# Fitting a minibinder to the surface of HigA

The surface this binder covers is a patchwork of helices and loops. An arginine-bearing loop leads into a stretch of glutamates and ring side chains, while a neighboring hydrophobic patch is edged by threonines. It belongs to a bacterial addiction module antidote protein of the HigA family.

Target sequence: MLHPKRRPTLPGEILKEHYLQPRDITVTAFAEAVGYSRRHISRVIHGEARIEADLAARMAQVLNTTPHFWLNLQNAIDLYHAEQEMKDWKPNTVYHVA

Starting minibinder, 78 residues: GEEELRRAALAKIEHFMRIGRAYAKKPGLDLEYLANIMAQDVHDSLARANPDLAREMGREARRRILEAIDEVQRELAQ

Here is the predicted structure of the unmutated complex.
């Protein structure tokens, strides 16, 4: 029996639903806290922009996480999408260690 | 001290358990990977100050998060 590959959770969804909304932190206030534009943070929340290292480091300090928490969430969805695009791809060459 | 670090870690674990329960209700998500990422954050937040406590609390976080997810999923299957 085969199960479809399950999607990772989205970092913007976690940010909005589990860090901002429970504390009544607006997108504008959070953007100011991390030194990014409100528009950029809104795009992150909606999955239209990636969380990269600079933003992840700032989010970590503001939200009391590690920077890798946000980077790992972002990497997981990026890899999921790459793997879906590569579903039928096979390498012609594999270089093996020793 | 260690007591303060443990208290902070437990608070973070409780927060992550609530996240796990919320996502347990949504179909199609890879919840084991999410639990691993959250547990790693607990571990990494402590690793510099107290490596032994980091390992302990990271393992405890993963166990409790997965248990919370499983409990919700069992309830939904009834």
């Amino acid at each position: 029996m085969l199960h479809p590959k399950r999607r990772p959770t989205l970092p913007g969804e976690i940010l909005k639903e589990h860090y901002l909304q429970p504390r009544d932190i607006t997108v504008t206030a959070f953007a100011e806290a991390v030194g990014y534009s409100r528009r950029h943070i809104s795009r992150v929340i909606h999955g239209e922009a990636r969380i990269e290292a600079d933003l992840a480091a700032r989010m970590a300090q503001v939200l009391n996480t590690t920077p890798h928490f946000w980077l790992n969430l972002q990497n997981a969805i990026d890899l999921y999408h790459a793997e879906q695009e590569m579903k039928d791809w096979k390498p012609n060459t594999v270089y093996h260690v020793a | 001290g260690e007591e303060e670090l443990r208290r902070a870690a437990l608070a973070k674990i409780e927060h992550f358990m609530r996240i796990g329960r919320a996502y347990a209700k949504k179909p199609g998500l890879d919840l084991e990977y999410l639990a691993n990422i959250m547990a790693q954050d607990v571990h990494d937040s402590l690793a510099r100050a107290n490596p032994d406590l980091a390992r302990e609390m990271g393992r405890e976080a993963r166990r409790r998060i997965l248990e919370a997810i499983d409990e919700v999923q069992r309830e939904l299957a009834q």

All structures here are models, and the effects on binding are predicted from them rather than measured.

The binder's first helix lays His15, Ile19 and Tyr23 around target His18, with Phe16 against target Phe69. The following loop pairs its backbone with that of target Arg7. The second helix sets Ile37 on the hydrophobic patch and Asp41 beside target Thr66. This design is the first running best. Mutations always refer to the binder.

## The helix faces and the threonine loop

The first variant puts leucine in place of Ile19, histidine in place of Tyr23, glutamate in place of Asp30 and tyrosine in place of Ile37. The result is a large predicted loss. Leu19 still meets target His18, His23 hydrogen-bonds to target Thr9 and His18, and Glu30 adds a salt bridge to target Arg6. However, position 23 gives up target Glu13 and Ile14, and Tyr37 loses target Phe69 and Leu73. Lost hydrophobic packing may outweigh the new polar bonds, though no mutation is isolated.

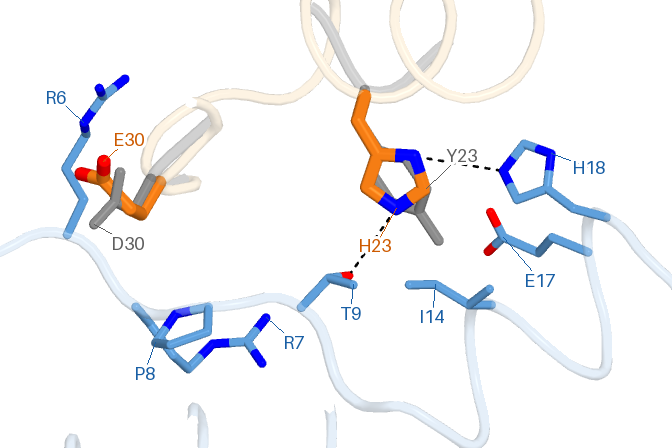
Histidine in place of Tyr23 and glutamate in place of Asp30 near target Arg6, Thr9 and His18, with old side chains gray, new ones orange and target residues blue. Here and below, any dashes link polar atoms that lie close in one sampled model; the discussion ignores those that don't recur across predictions.

Glutamate in place of Asp41, on the second helix, is expected to help. It keeps the hydrogen bonds to the backbone and side chain of target Thr66 and the contact with target Phe69, and now also rests against target Thr65 and Thr66. The extra methylene probably lets the same charged group settle more snugly. Elsewhere, binder His15 and Tyr23 gain hydrogen bonds to target Tyr19 and Glu17, respectively. This variant becomes the running best.

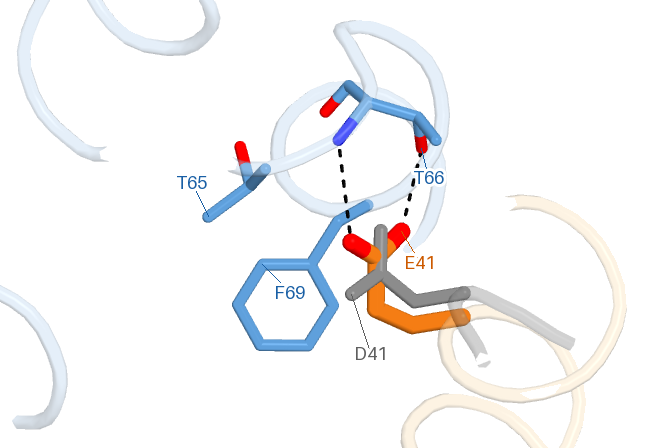
Glutamate in place of Asp41 beside target Thr65, Thr66 and Phe69.

Next come aspartate in place of both Phe16 and Gly28, threonine in place of Ile19 and tyrosine in place of Asp44. Together they are predicted to be very damaging. The binder can no longer be placed reliably, so its new contacts are unknown. Making positions 16 and 19 polar plausibly removes hydrophobic cover from target Phe69 and His18.

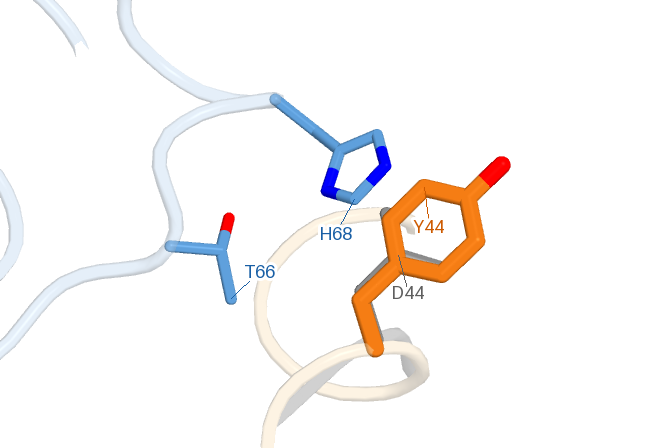
Tyrosine in place of Asp44 near target Thr66 and His68.

Arginine in place of Ile19, on its own, comes out far behind in the prediction. Isoleucine lies against the ring of target His18, whereas arginine leaves the docking uncertain. A long, charged side chain seems a poor substitute for a compact hydrocarbon here.

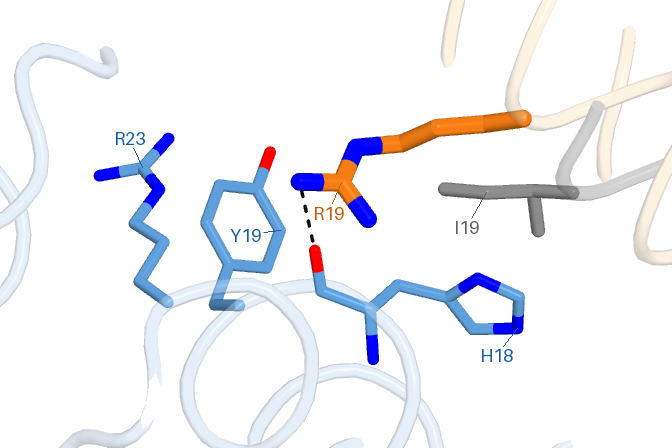
Arginine in place of binder Ile19, with target His18, Tyr19 and Arg23.

## The connecting loop and the surroundings of target His18

Histidine in place of Lys26 is predicted to be harmless, but brings no gain and is not kept. This loop position loses its salt bridge to target Glu17, while binder Leu29 picks up target Thr9. The bridge appears dispensable, as surface salt bridges often are.

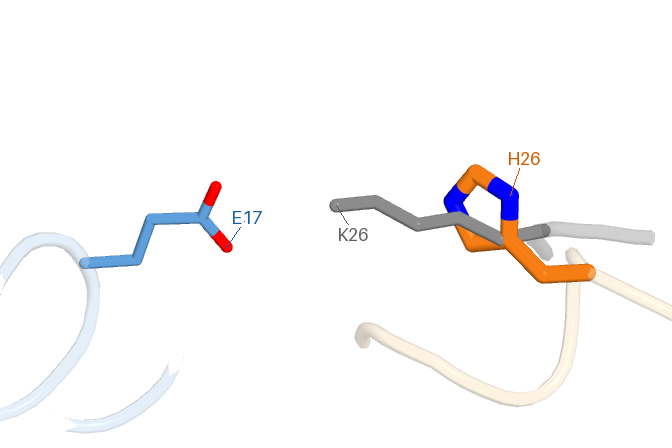
Histidine in place of Lys26 near target Glu17.

Another variant combines glutamate in place of Asp30, histidine in place of Leu34, leucine in place of Glu41 and asparagine in place of Ser45. It is expected to hurt badly. No dependable arrangement of the complex emerges. Leucine cannot make Glu41's hydrogen bonds to target Thr66, which is one possible cause.

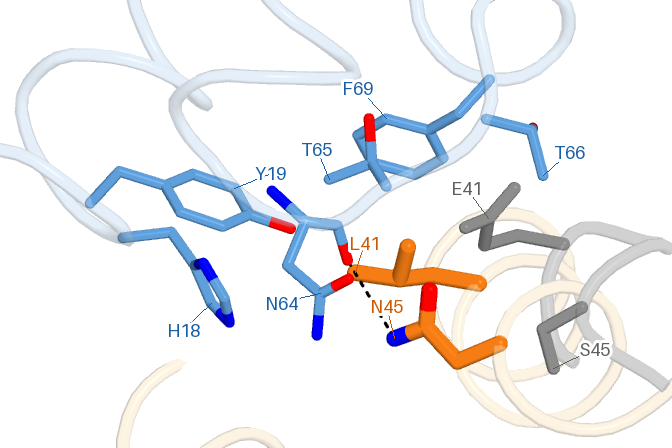
Leucine in place of Glu41 and asparagine in place of Ser45 near target Thr65, Thr66 and Phe69.

With glycine in place of Lys12, phenylalanine in place of both His15 and Leu34, and methionine in place of Tyr23, the prediction stays level. Gly12 loses the hydrogen bond to the backbone of target Asn64, and Met23 retains only target Thr9. Phe15 stays against target His18 and Tyr19, while Phe34 turns glancing contact with target Ile14 and Leu73 into proper packing. Gains and losses may cancel, and the running best stands.

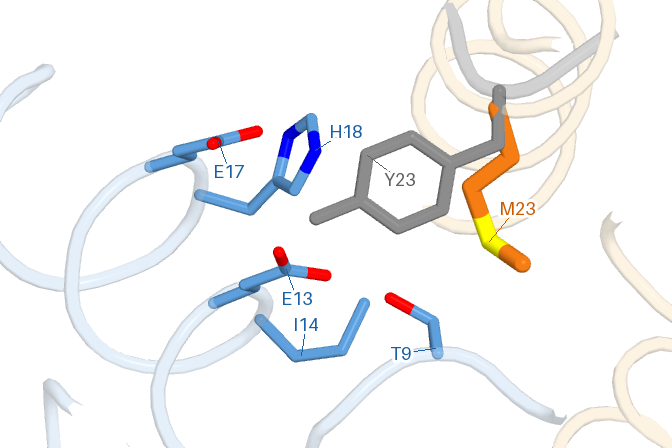
Methionine in place of Tyr23 among target Thr9, Ile14, Glu17 and His18.

Glutamate in place of Ala22 with phenylalanine in place of Tyr23 is predicted to be tolerated, without displacing the running best. Phe23 lacks the hydroxyl that bonds to target Glu17, but its ring still covers target Thr9, Ile14 and His18. Glu22 reaches target His18 as binder His15 leaves it. The hydroxyl seems optional in this setting.

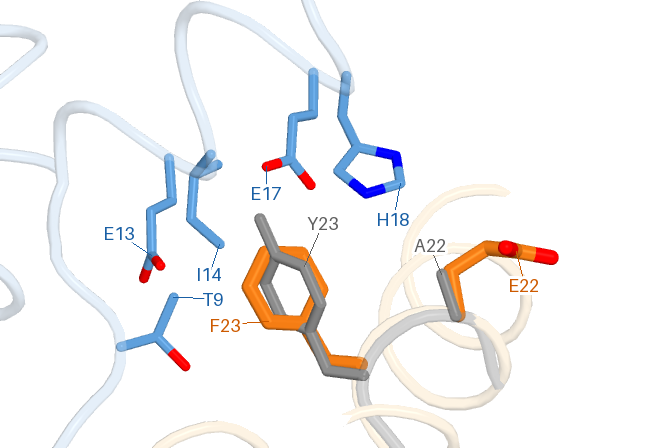
Phenylalanine in place of Tyr23 and glutamate in place of Ala22 near target Thr9, Ile14 and His18.

Phenylalanine in place of His15 with glutamate in place of Tyr23 gives a predicted gain, and both are carried forward. Phe15 keeps the packing with target His18 and Tyr19, though not the hydrogen bond to the latter. Glu23 trades ring packing for hydrogen bonds to target Thr9 and His18. These may compensate for its closeness to the like charges of target Glu13 and Glu17, but neither mutation is tested alone.

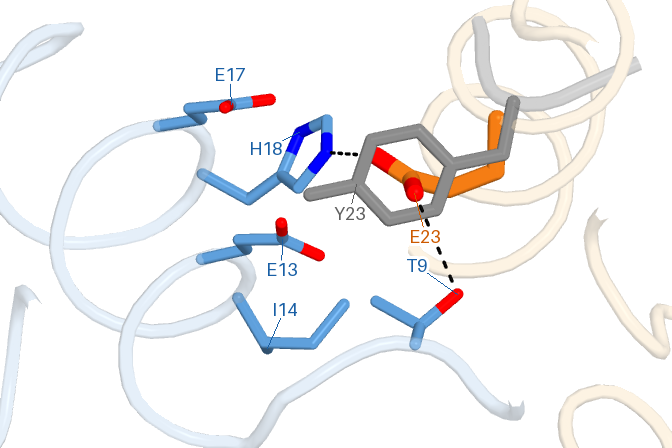
Glutamate in place of Tyr23 beside target Thr9, Glu13, Glu17 and His18.

## The second helix and the edges of the interface

Phenylalanine in place of His43 makes no appreciable predicted difference and is set aside. Although binder Asp30 and Tyr33 gain contacts near the target's amino terminus, neither side chain at position 43 holds on to the target, which probably explains the indifference.

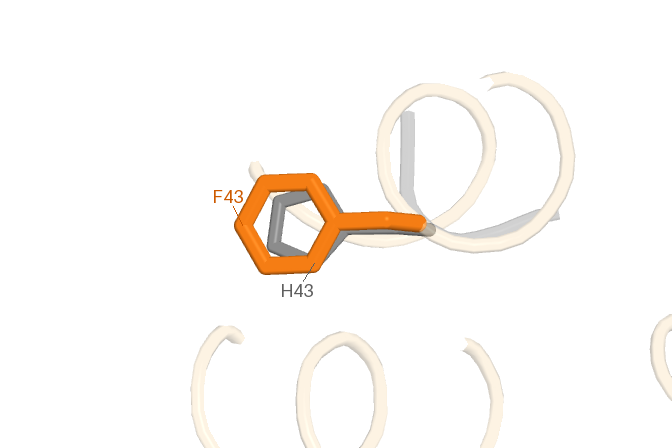
Phenylalanine in place of His43, with no target residue close enough to draw.

Tyrosine in place of both Lys26 and Leu29, leucine in place of Asp30 and asparagine in place of Asp44 are together predicted to be very harmful. The binder shifts, with Tyr26 reaching target Arg7, Ile77 and Tyr80, Tyr29 bonding to target Glu83, and Leu30 meeting target Ala76 and Tyr80. These new contacts apparently cannot replace the old arrangement, including Asp30's backbone pairing with target Arg7.

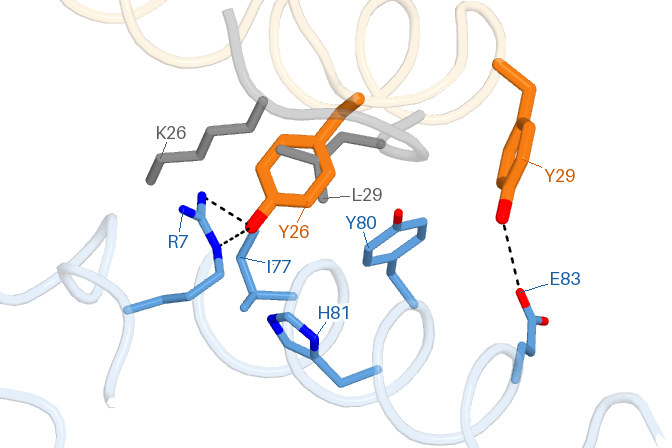
Tyrosine in place of Lys26 and Leu29 near target Arg7, Tyr80 and Glu83, with the old binder laid onto the new pose.

A large predicted loss follows from threonine in place of Glu41. Threonine still touches target Phe69, but loses target Thr65 and Thr66, hydrogen bonds included. Polarity alone seems insufficient: the position probably needs a carboxylate's reach and ability to accept hydrogen bonds.

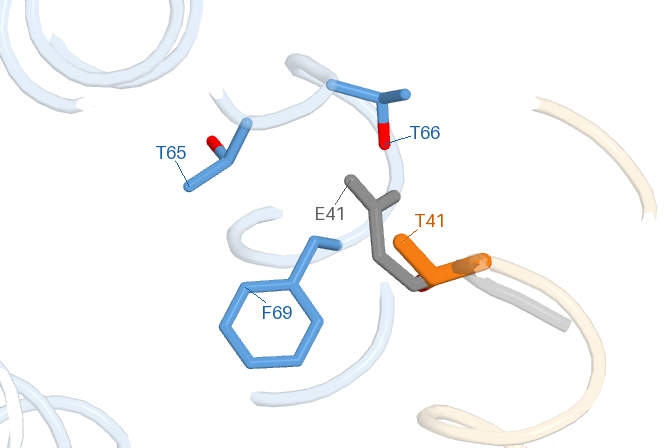
Threonine in place of Glu41, with target Thr65, Thr66 and Phe69.

The next variant has asparagine in place of both Ile19 and Lys26, leucine in place of Glu23 and methionine in place of Glu41. It falls far behind in the prediction. Its position on the target is unresolved, but earlier single mutations make the removal of Ile19 and Glu41 the likeliest explanation.

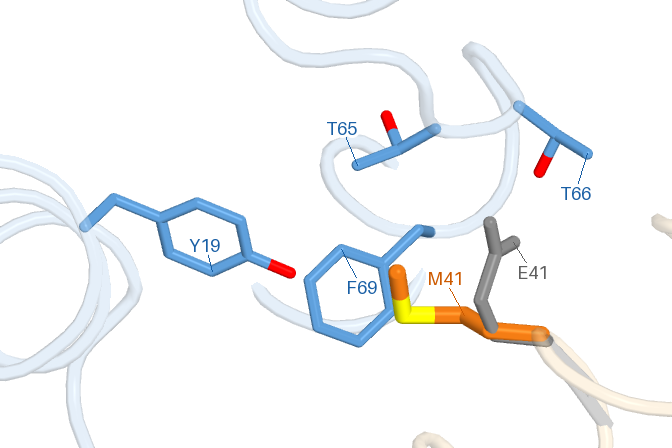
Methionine in place of Glu41 near target Tyr19, Thr66 and Phe69, with the variant laid onto the earlier design's pose.

Asparagine in place of Asp44 with glutamate in place of Gln73 is predicted to be neutral, so the running best remains. Position 44 only grazes target Thr66 either way, and position 73, on the third helix, has no lasting partner on the target.

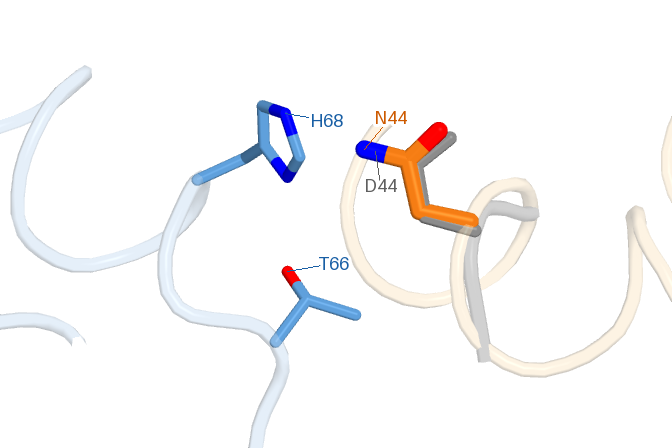
Asparagine in place of Asp44 near target Thr66 and His68.

Serine in place of Gly1 is expected neither to help nor to hurt, and is not adopted. This end of the binder makes no consistent contact with the target in either form.

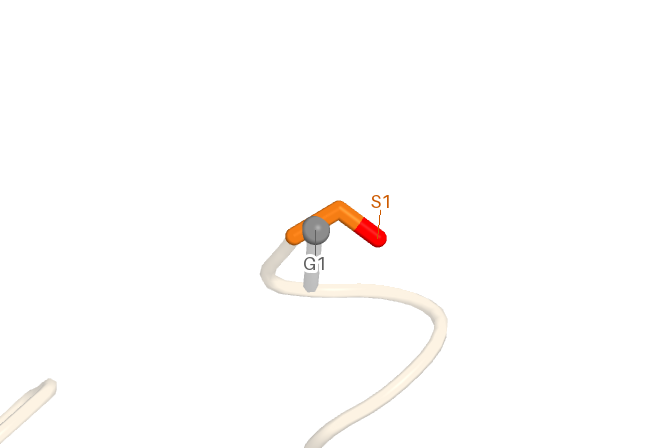
Serine in place of Gly1, with no target residue near enough to show.

A variant with aspartate in place of Gly28, alanine in place of Tyr33, phenylalanine in place of His43 and asparagine in place of Asp44 comes out ahead in the prediction and becomes the running best. Asn44 settles against target Thr66, and binder Leu34 against target Thr9. Yet Asp28 loses a backbone bond to target Arg7, Ala33 leaves target Ala76, and binder Glu23 loses its bond to target Thr9. Asp28 might be attracted to target Arg6 and Arg7, which it only brushes, but the contacts do not clearly explain the gain.

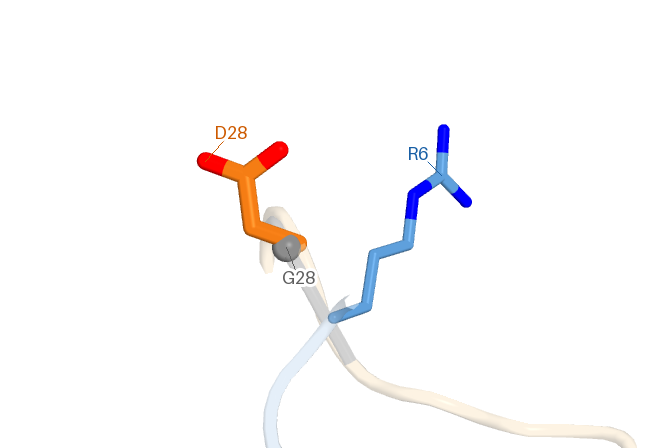
Aspartate in place of Gly28 near target Arg6.

Restoring aspartate in place of Asn44 leaves the prediction essentially unchanged, so Asn44 stays. The similarly sized side chains both lie against target Thr66, suggesting that the preceding gain arises among the other mutations.

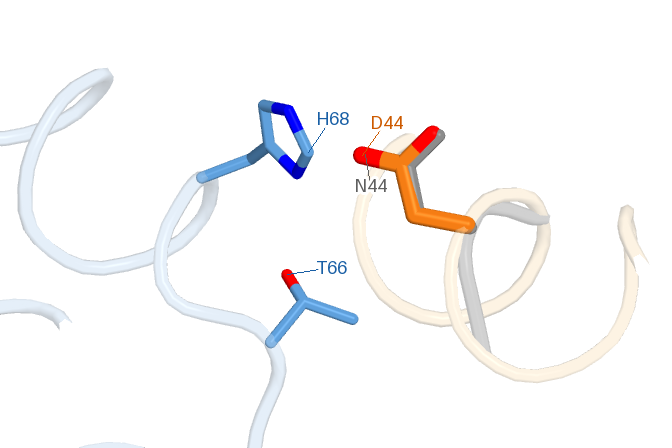
Aspartate in place of Asn44 beside target Thr66 and His68.

## The interface as a whole

The best design overall carries Phe15, Glu23, Asp28, Ala33, Glu41, Phe43 and Asn44, and comes out far ahead of the start in the prediction, with a confidently modelled interface.

Final sequence: GEEELRRAALAKIEFFMRIGRAEAKKPDLDLEALANIMAQEVFNSLARANPDLAREMGREARRRILEAIDEVQRELAQ

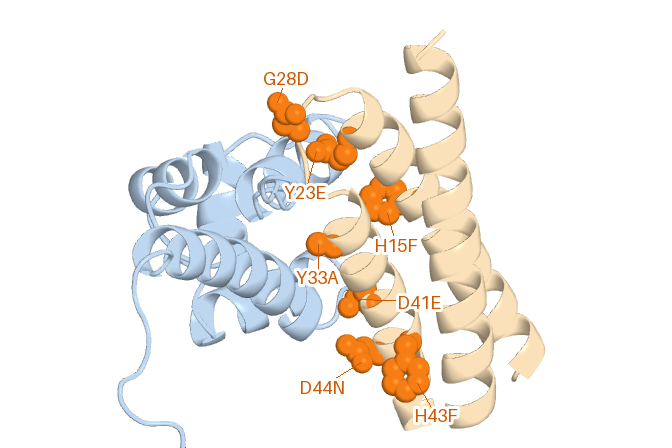
The whole final complex, with the target pale blue, the binder pale orange and side chains that differ from the start as orange spheres.

The predictions most clearly favor glutamate at binder position 41, reaching the backbone and side chain of target Thr66, and a compact hydrophobic residue at position 19, against target His18. The favored designs also keep binder Phe16 and Ile37 on target Phe69, and Asp30's backbone paired with target Arg7, though these are changed only in combinations. Phenylalanine at position 15, on target Tyr19, is favored jointly with glutamate at 23, bonding to target His18. Binder positions 1, 26, 43 and 44 allow some freedom.

The predictions argue against a long, charged residue at binder position 19 or a short, uncharged one at 41. More tentatively, they discourage polar groups on the hydrophobic face and wholesale replacement of the connecting loop's side chains with bulky ones.